Side-chain changes in an antibody Fv modelled against a Streptomyces DUF4839 protein

The target, a DUF4839 domain-containing protein from Streptomyces, possibly one domain of it: MITAQNSPEFAALLKAAPCGEANVNFATEHEGQTVAFDGSIRHMAAHADDQTRYDFLLGPGDKGPQTTDGPNFKYEDVNTGNLHLTGKEVPATIAVGDEFRFIAEVIEFNTAQCLFRLAPVSTETR

The starting antibody Fv: VH: DVQLQQSGAELVRPGASVKLSCKASGYDFDLYSIHWVKQTPVHGLEWIGAILLVFGYEAYSQKFKGKATKTADKSSSTAYMELRSLTSEDSAVYYCTITDILKEDLFYWGQGTLVTVSS VL: DIVMTQSPKSMSMSVGERVTLSCKASENVLSSVSWYQQKPEQSPKLLIYGASNRHTGVPDRFTGSGSATDFTLTLSSVQAEDLADYYCGQYWLAKATFGAGTKLELK

Backbone model:
Amino acid sequence: MITAQNSPEFAALLKAAPCGEANVNFATEHEGQTVAFDGSIRHMAAHADDQTRYDFLLGPGDKGPQTTDGPNFKYEDVNTGNLHLTGKEVPATIAVGDEFRFIAEVIEFNTAQCLFRLAPVSTETR
Amino acid sequence: DVQLQQSGAELVRPGASVKLSCKASGYDFDLYSIHWVKQTPVHGLEWIGAILLVFGYEAYSQKFKGKATKTADKSSSTAYMELRSLTSEDSAVYYCTITDILKEDLFYWGQGTLVTVSS
Amino acid sequence: DIVMTQSPKSMSMSVGERVTLSCKASENVLSSVSWYQQKPEQSPKLLIYGASNRHTGVPDRFTGSGSATDFTLTLSSVQAEDLADYYCGQYWLAKATFGAGTKLELK
Repeated sequence: MITAQNSPEFAALLKAAPCGEANVNFATEHEGQTVAFDGSIRHMAAHADDQTRYDFLLGPGDKGPQTTDGPNFKYEDVNTGNLHLTGKEVPATIAVGDEFRFIAEVIEFNTAQCLFRLAPVSTETR
Repeated sequence: DVQLQQSGAELVRPGASVKLSCKASGYDFDLYSIHWVKQTPVHGLEWIGAILLVFGYEAYSQKFKGKATKTADKSSSTAYMELRSLTSEDSAVYYCTITDILKEDLFYWGQGTLVTVSS
Repeated sequence: DIVMTQSPKSMSMSVGERVTLSCKASENVLSSVSWYQQKPEQSPKLLIYGASNRHTGVPDRFTGSGSATDFTLTLSSVQAEDLADYYCGQYWLAKATFGAGTKLELK
């Protein structure tokens, strides 16, 4: 599991511009590996017409939609069960600005939209 | 559906400036990646630059740095592009285009704005 | 800048023929390529994104393929309404460049 504490490369990525070669290289090098970071929900929307499935935009740090540094992480087409919410005081609902420790699998970096695609593994209250 | 409405045709003199607008409706404006593209018969489609609003990120084609300035107004869901120090080489159709950063298949083009620079 | 080279510049086809358009990138762009259709006096319309994904409402006779540097758009059976200019564009790291286009004409 890759974290900012055990990976200088990942620590640098979390502070870099959201769109650059660092994103491409990290995603290519670490495809299928698990990352963990403290972050917040920048945005969420229903996936297609299905109100039980969502697309999430996540960012490092605690400012939700105000977070401008680091990758724009995306969970695509997930339900709330896929998040595997754990910890103390698990919220009844998920909303923009909510803060978690995200544990996720590296999927790819979409270079056209500058989105770093992840798959959720677990989501911990902090 | 997302709709893009661009401002009307402009007939302007050399040396002047023009500010083009692109109003988006039908979707959350903050989620757009907004691009500007110039089209001429000689050069075809030329990318000018982009604003990725939720990222606070901007990029310009090197050719258009100093020529074009992009801005956006969230309250009116409108993107703007100002072209300055106009010459006959700036005569073109200018498009805005958007992509939804969460839905990869939302690539909409505005209807285009004709700018004609004539003495 | 990443150069997108399209070929051919133009072609004349009969309705029902299969056509293949080529787009080559000067650098590896993975699958960050889109294809657009432009009819006279209209804005471009998206056909294919991510090299191979059809945009909603695009007929399945349009197929995109390729990765890295070599990309194609194939029309399995050209229809009269498919007569247009076709452009590829790449969006590597949110910076775009476009090919010069291919004009598709009816014989």

The site spans the target's Ala17–Val24 stretch, a surface bearing Arg42, His43, Leu57, Asn72 and Lys74, and the Phe109–Leu115 segment, with its Thr111–Gln113 loop. Antibody residues carry H: or L: for heavy or light chain and are numbered sequentially along each; unprefixed residues are the target's. All structures and binding changes come from a model's predictions, not from measurement. The parent is the best design so far.

1. H:p.Thr99Asn + L:p.Trp92Tyr. In CDR-H3, H:Thr99 grazes Gln113; in CDR-L3, L:Trp92 rests on Val24 and Thr111. The variant is a better predicted binder and becomes the parent. L:Tyr92 keeps Thr111 and hydrogen-bonds to Glu21, while H:Asn99 has no steady partner. A hydroxyl suited to the carboxylate may explain the gain, though neither change is tested alone.

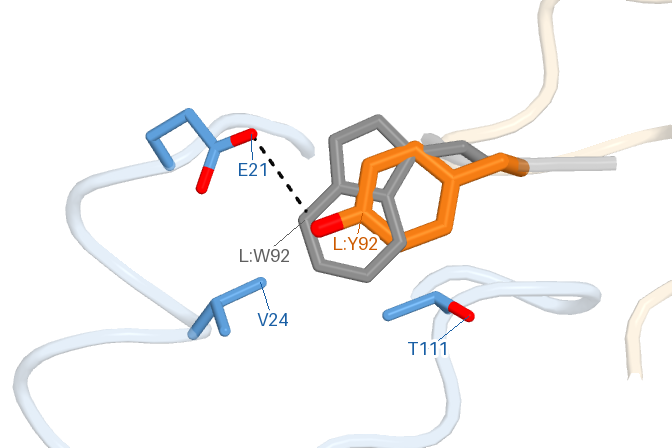
L:p.Trp92Tyr beside Glu21, Val24 and Thr111, with the old side chain gray, the new one orange and target residues blue. These views use one predicted model apiece and draw its polar contacts as dashes; a bond that most other predictions lack is treated as absent in the text.

2. H:p.Phe55Tyr + L:p.Ala94Gly. H:Phe55, in CDR-H2, lies against Pro18, Asn72, Cys114 and Leu115; L:Ala94 brushes Cys19, Thr111, Ala112 and Cys114. Predicted binding is about level, so the parent stays. H:Tyr55 hydrogen-bonds to Asn72 and the Cys114 backbone, and L:Gly94 bonds backbone to backbone with Thr111. Lost packing on Cys114, Leu115 and Gln113 may offset these bonds.

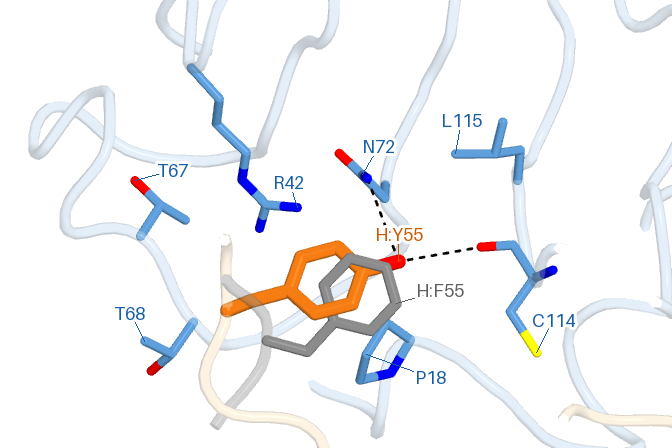
H:p.Phe55Tyr with Pro18, Asn72, Cys114 and Leu115.

3. H:p.Val54Ala + L:p.Leu30Tyr. H:Val54 lightly touches Arg42 and Leu57, as L:Leu30, in CDR-L1, does Thr111. The predicted effect is neutral, and neither change is kept. H:Ala54 skims Arg42, and L:Tyr30 skims Val24 and Thr111. Such marginal contacts seem to tolerate a different size.

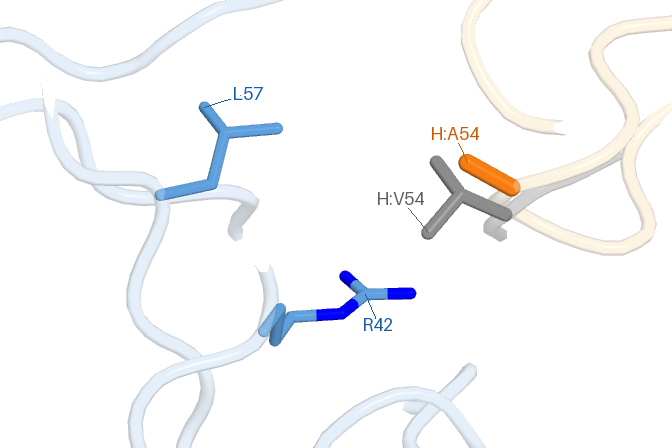
H:p.Val54Ala near Arg42 and Leu57.

4. H:p.Phe55Tyr + L:p.Ser32Ala + L:p.Tyr92Leu + L:p.Leu93Met. Besides the H:Phe55 and L:Tyr92 contacts above, L:Ser32 hydrogen-bonds to Thr111, and L:Leu93 covers Cys19–Glu21, Phe109 and Thr111, pairing with the last through its backbone. The set is computed to be strongly unfavorable. No reliable docked arrangement emerges, so new contacts cannot be read. Removing two hydrogen-bonding hydroxyls together may contribute.

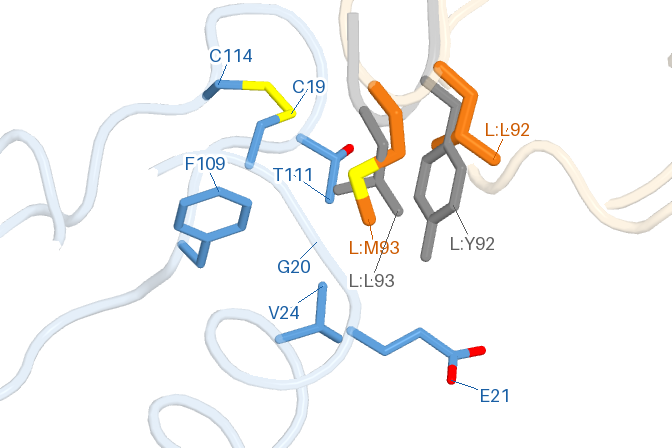
L:p.Leu93Met + L:p.Tyr92Leu with Cys19–Glu21, Val24, Phe109 and Thr111.

5. L:p.Ser32Leu + L:p.Ala94Met. L:Ser32 has its Thr111 hydrogen bond, and L:Ala94 only glancing contacts. This pair comes out ahead in the prediction and is carried forward. L:Leu32 packs against Thr111 and Ala112, and L:Met94 against Gln113 and Cys114. H:Asn99 now hydrogen-bonds to Gln113 and H:Ile101 leans on it, while H:Phe55 trades Cys114 and Leu115 for Leu57. Longer nonpolar side chains probably enclose the target loop more fully.

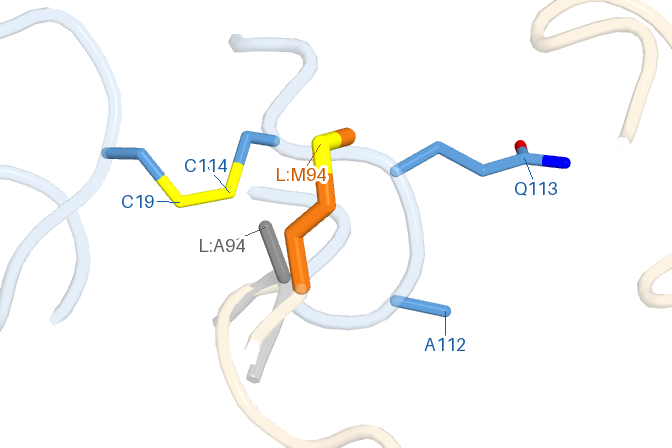
L:p.Ala94Met with Cys19, Ala112, Gln113 and Cys114.

6. H:p.Ile101Tyr + L:p.Leu30Gln + L:p.Leu32Thr + L:p.Leu93Ile. H:Ile101 contacts Gln113 and Leu115, L:Leu30 Thr111, L:Leu32 Thr111 and Ala112, and L:Leu93 Cys19–Glu21 and Thr111. The result is a poorer predicted binder. L:Ile93 preserves its contacts, and L:Gln30 and the H:Tyr101 backbone form hydrogen bonds. However, L:Thr32 loses Thr111, H:Asn99 loses Gln113 and H:Leu102 leaves Lys74. The new bonds apparently fail to repay the looser fit.

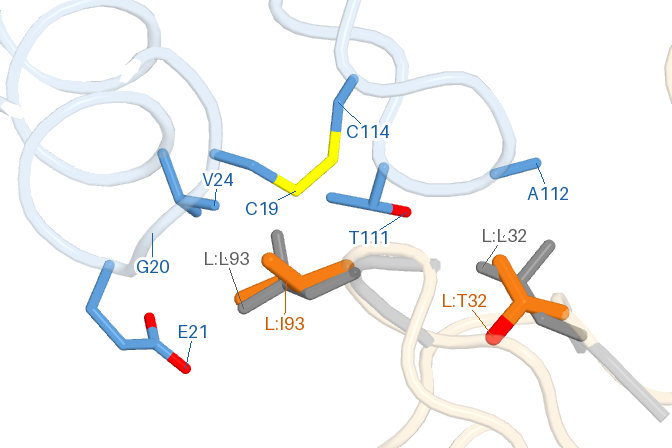
L:p.Leu93Ile + L:p.Leu32Thr with Cys19–Glu21, Thr111 and Ala112.

7. H:p.Asp105Ser + L:p.Tyr92Phe. H:Asp105 grazes Ala112 and Gln113; L:Tyr92 bonds to Glu21 and rests on it and Thr111. The predicted effect is sharply negative. H:Ser105 brushes only Ala112. L:Phe92 holds Thr111, but both it and L:Leu93 lose Glu21. The missing hydroxyl is a plausible cause, although the heavy-chain change may share responsibility.

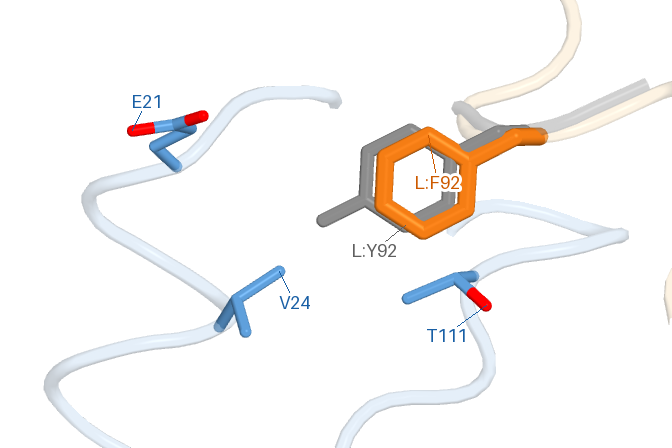
L:p.Tyr92Phe with Glu21, Val24 and Thr111.

8. H:p.Phe55Asn + L:p.Tyr91Lys. H:Phe55 now sits against Arg42, Leu57 and Asn72, and L:Tyr91 against Ala112. In the prediction, the variant comes out behind. H:Asn55 meets Thr68 and hydrogen-bonds to Asn72, but L:Lys91 scarcely reaches the loop, and packing on Thr111 and Gln113 thins. A flexible, charged chain is probably a poor substitute for a ring over alanine's methyl group.

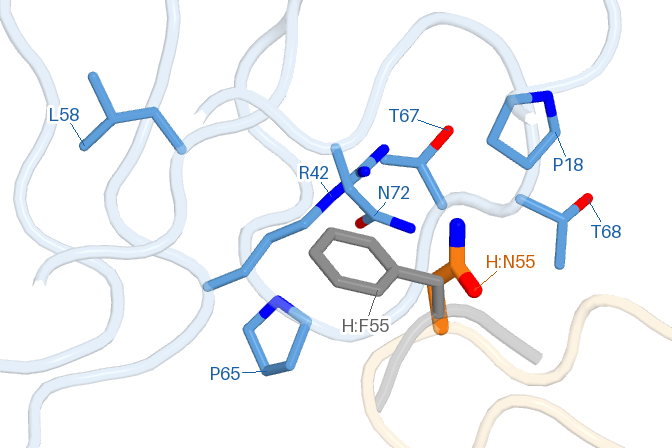
H:p.Phe55Asn with Arg42, Thr68 and Asn72.

9. H:p.Leu52Tyr + L:p.Leu30Ile. H:Leu52 just reaches Asn72, and L:Leu30 rests on Thr111. These changes are computed to be unfavorable. H:Tyr52 finds no stable contact, and L:Ile30 only grazes Thr111. H:Phe55 swaps Leu57 for Pro18, and H:Ile101 lets go of Gln113, suggesting that the altered shapes disturb their neighbours.

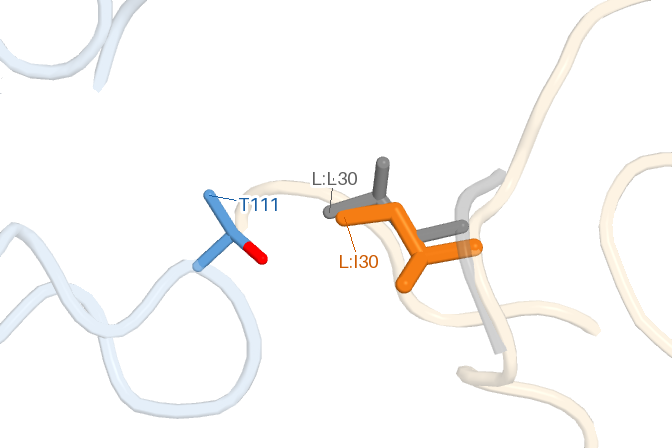
L:p.Leu30Ile beside Thr111.

10. H:p.Phe55Leu + L:p.Leu93Tyr. H:Phe55 touches Arg42, Leu57 and Asn72; L:Leu93 covers Cys19–Glu21 and Thr111. The variant is a much poorer predicted binder. H:Leu55 retains only Asn72. L:Tyr93 reaches Val24 and bonds to the Glu21 backbone, while L:Tyr92 loses Glu21. Burying a hydroxyl here may be costly, but the contacts do not clearly explain so large a fall.

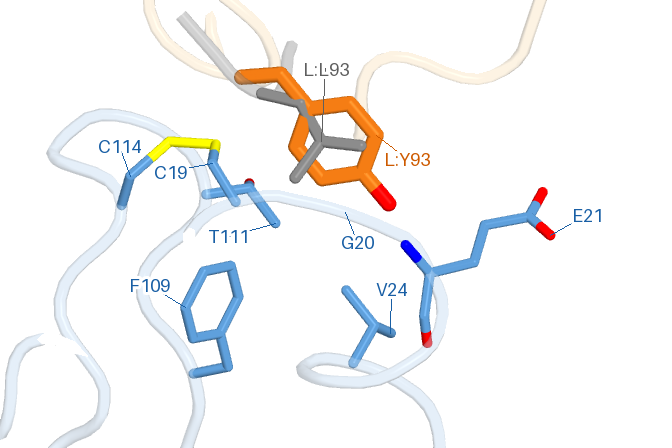
L:p.Leu93Tyr with Cys19–Glu21, Val24, Phe109 and Thr111.

11. H:p.Asp28Ala + H:p.Asp30Glu + H:p.Tyr57Ser + L:p.Leu93Arg. In CDR-H1, H:Asp28 hydrogen-bonds to His43 and H:Asp30 is unengaged. H:Tyr57 lies on Pro18 and Cys19, and L:Leu93 on Cys19–Glu21 and Thr111. The predicted effect is heavily negative. The antibody shifts position: H:Ala28 and H:Ser57 hold nothing, H:Glu30 skims Pro65 and Gln66, and L:Arg93 makes only a backbone bond, now to Ala112. Losing both nonpolar covers of Cys19 plausibly unseats the Fv.

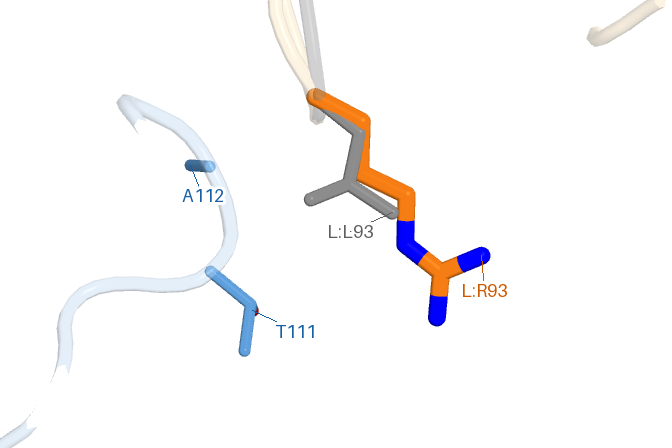
L:p.Leu93Arg near Thr111 and Ala112, with the old binder laid onto the new pose.

12. H:p.Tyr57Gln + L:p.Tyr92Leu. One tyrosine covers Pro18 and Cys19, the other Glu21 and Thr111. The pair comes out far behind in the prediction. H:Gln57 keeps Pro18 and bonds to Asn72 but leaves Cys19; L:Leu92 merely brushes Thr111. Contacts with Glu21 are lost and those with Gln113 rearranged. Neither replacement seems to supply a ring's broad surface.

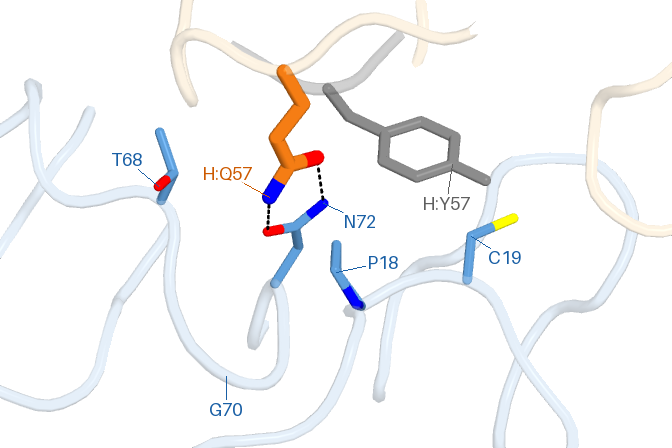
H:p.Tyr57Gln with Pro18, Cys19 and Asn72.

13. H:p.Phe55Tyr + L:p.Leu32Pro. H:Phe55 contacts Arg42, Leu57 and Asn72, and L:Leu32 contacts Thr111 and Ala112. The combination is computed to be unfavorable. H:Tyr55 hydrogen-bonds to Arg42 and the Gly70 and Pro71 backbones, yet L:Pro32 loses touch with the target, and H:Ile101 and L:Met94 release Gln113. Since H:Tyr55 was tolerated in trial 2, with another parent, short, rigid proline is the likelier cause.

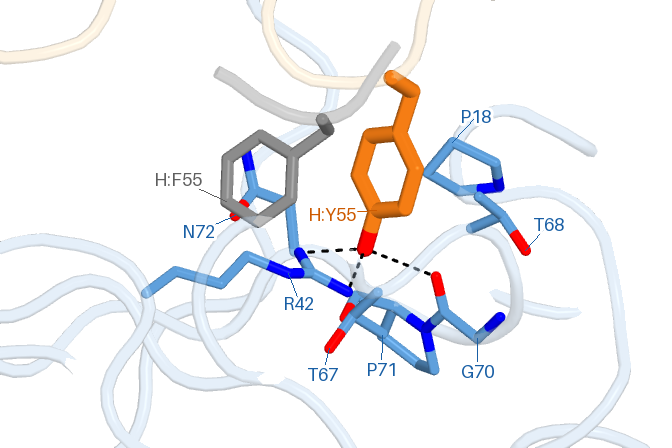
H:p.Phe55Tyr with Arg42, Gly70, Pro71 and Asn72.

14. H:p.Tyr57His + H:p.Lys103Ser. H:Tyr57 rests on Pro18 and Cys19, and the H:Lys103 backbone bonds to Gln113. Here the predicted effect is negative. H:His57 keeps both partners, but H:Ser103 only grazes Gln113, and L:Tyr92 packs less on Glu21. A new bond from H:Glu104 to Asn110 apparently does not compensate.

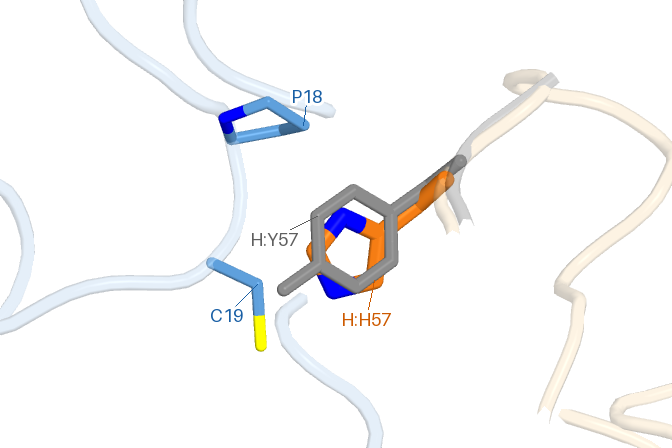
H:p.Tyr57His against Pro18 and Cys19.

15. H:p.Asp28Gly + H:p.Phe55Ala + H:p.Asp105Pro + L:p.Leu93Phe. H:Asp28 bonds to His43, H:Phe55 touches Arg42, Leu57 and Asn72, H:Asp105 grazes Ala112 and Gln113, and L:Leu93 covers Cys19–Glu21 and Thr111. The variant is a better predicted binder and replaces the parent. L:Phe93 keeps the old contacts and adds Val24 and Phe109. H:Ala55 fits against Pro18 and Asn72, H:Pro105 brushes Gln113, and H:Gly28 is free. L:Tyr92 loses Glu21, so that bond is dispensable here. Wider nonpolar coverage by L:Phe93 may drive the gain, but no variant isolates it.

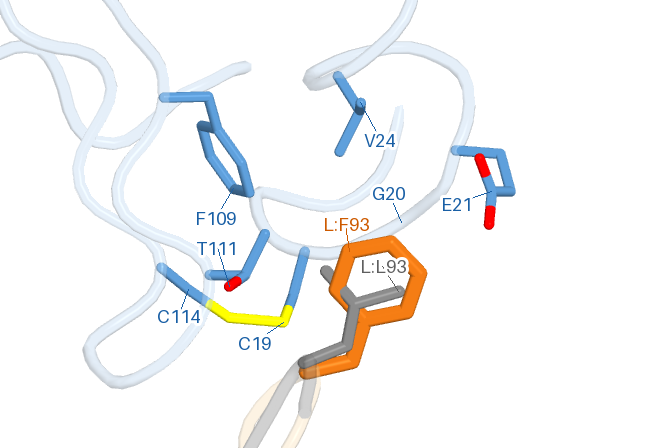
L:p.Leu93Phe with Cys19–Glu21, Val24, Phe109 and Thr111.

The best design combines the changes of trials 1, 5 and 15 and is a far better predicted binder than the start, with a confidently modelled interface: VH: DVQLQQSGAELVRPGASVKLSCKASGYGFDLYSIHWVKQTPVHGLEWIGAILLVAGYEAYSQKFKGKATKTADKSSSTAYMELRSLTSEDSAVYYCTINDILKEPLFYWGQGTLVTVSS VL: DIVMTQSPKSMSMSVGERVTLSCKASENVLSLVSWYQQKPEQSPKLLIYGASNRHTGVPDRFTGSGSATDFTLTLSSVQAEDLADYYCGQYYFMKATFGAGTKLELK

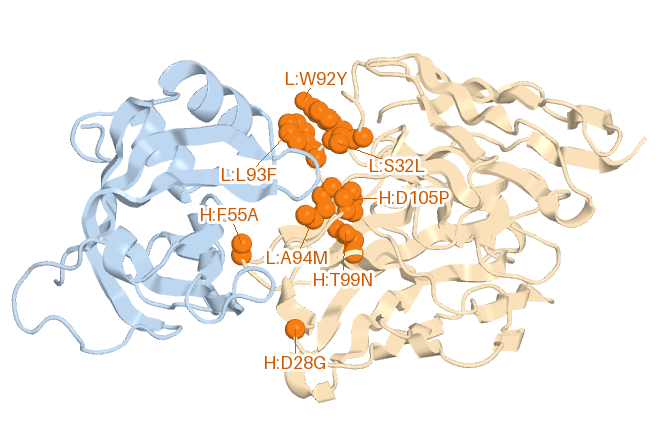
The final complex, target pale blue and binder pale orange, with side chains that differ from the start as orange spheres.

The predictions favor enclosing Thr111–Cys114 with nonpolar side chains: L:Leu32 and L:Tyr91 at Ala112, and L:Met94 and H:Ile101 at Gln113, backed by hydrogen bonds from H:Asn99 and the H:Lys103 backbone. They favor phenylalanine at L:93, spanning Cys19–Val24 and Phe109 while its backbone pairs with Thr111, and tyrosines at L:92 and H:57, over Thr111 and Pro18–Cys19 respectively. Alanine can suffice at H:55, and H:28 can forgo its bond to His43.

The predictions disfavor variants with tyrosine or arginine at L:93, lysine at L:91, short side chains at L:32, or replacements for the tyrosines at L:92 and H:57, although every such change came with others. Extra hydrogen bonds bought at the cost of packing on the Thr111–Gln113 loop repeatedly bring no predicted gain.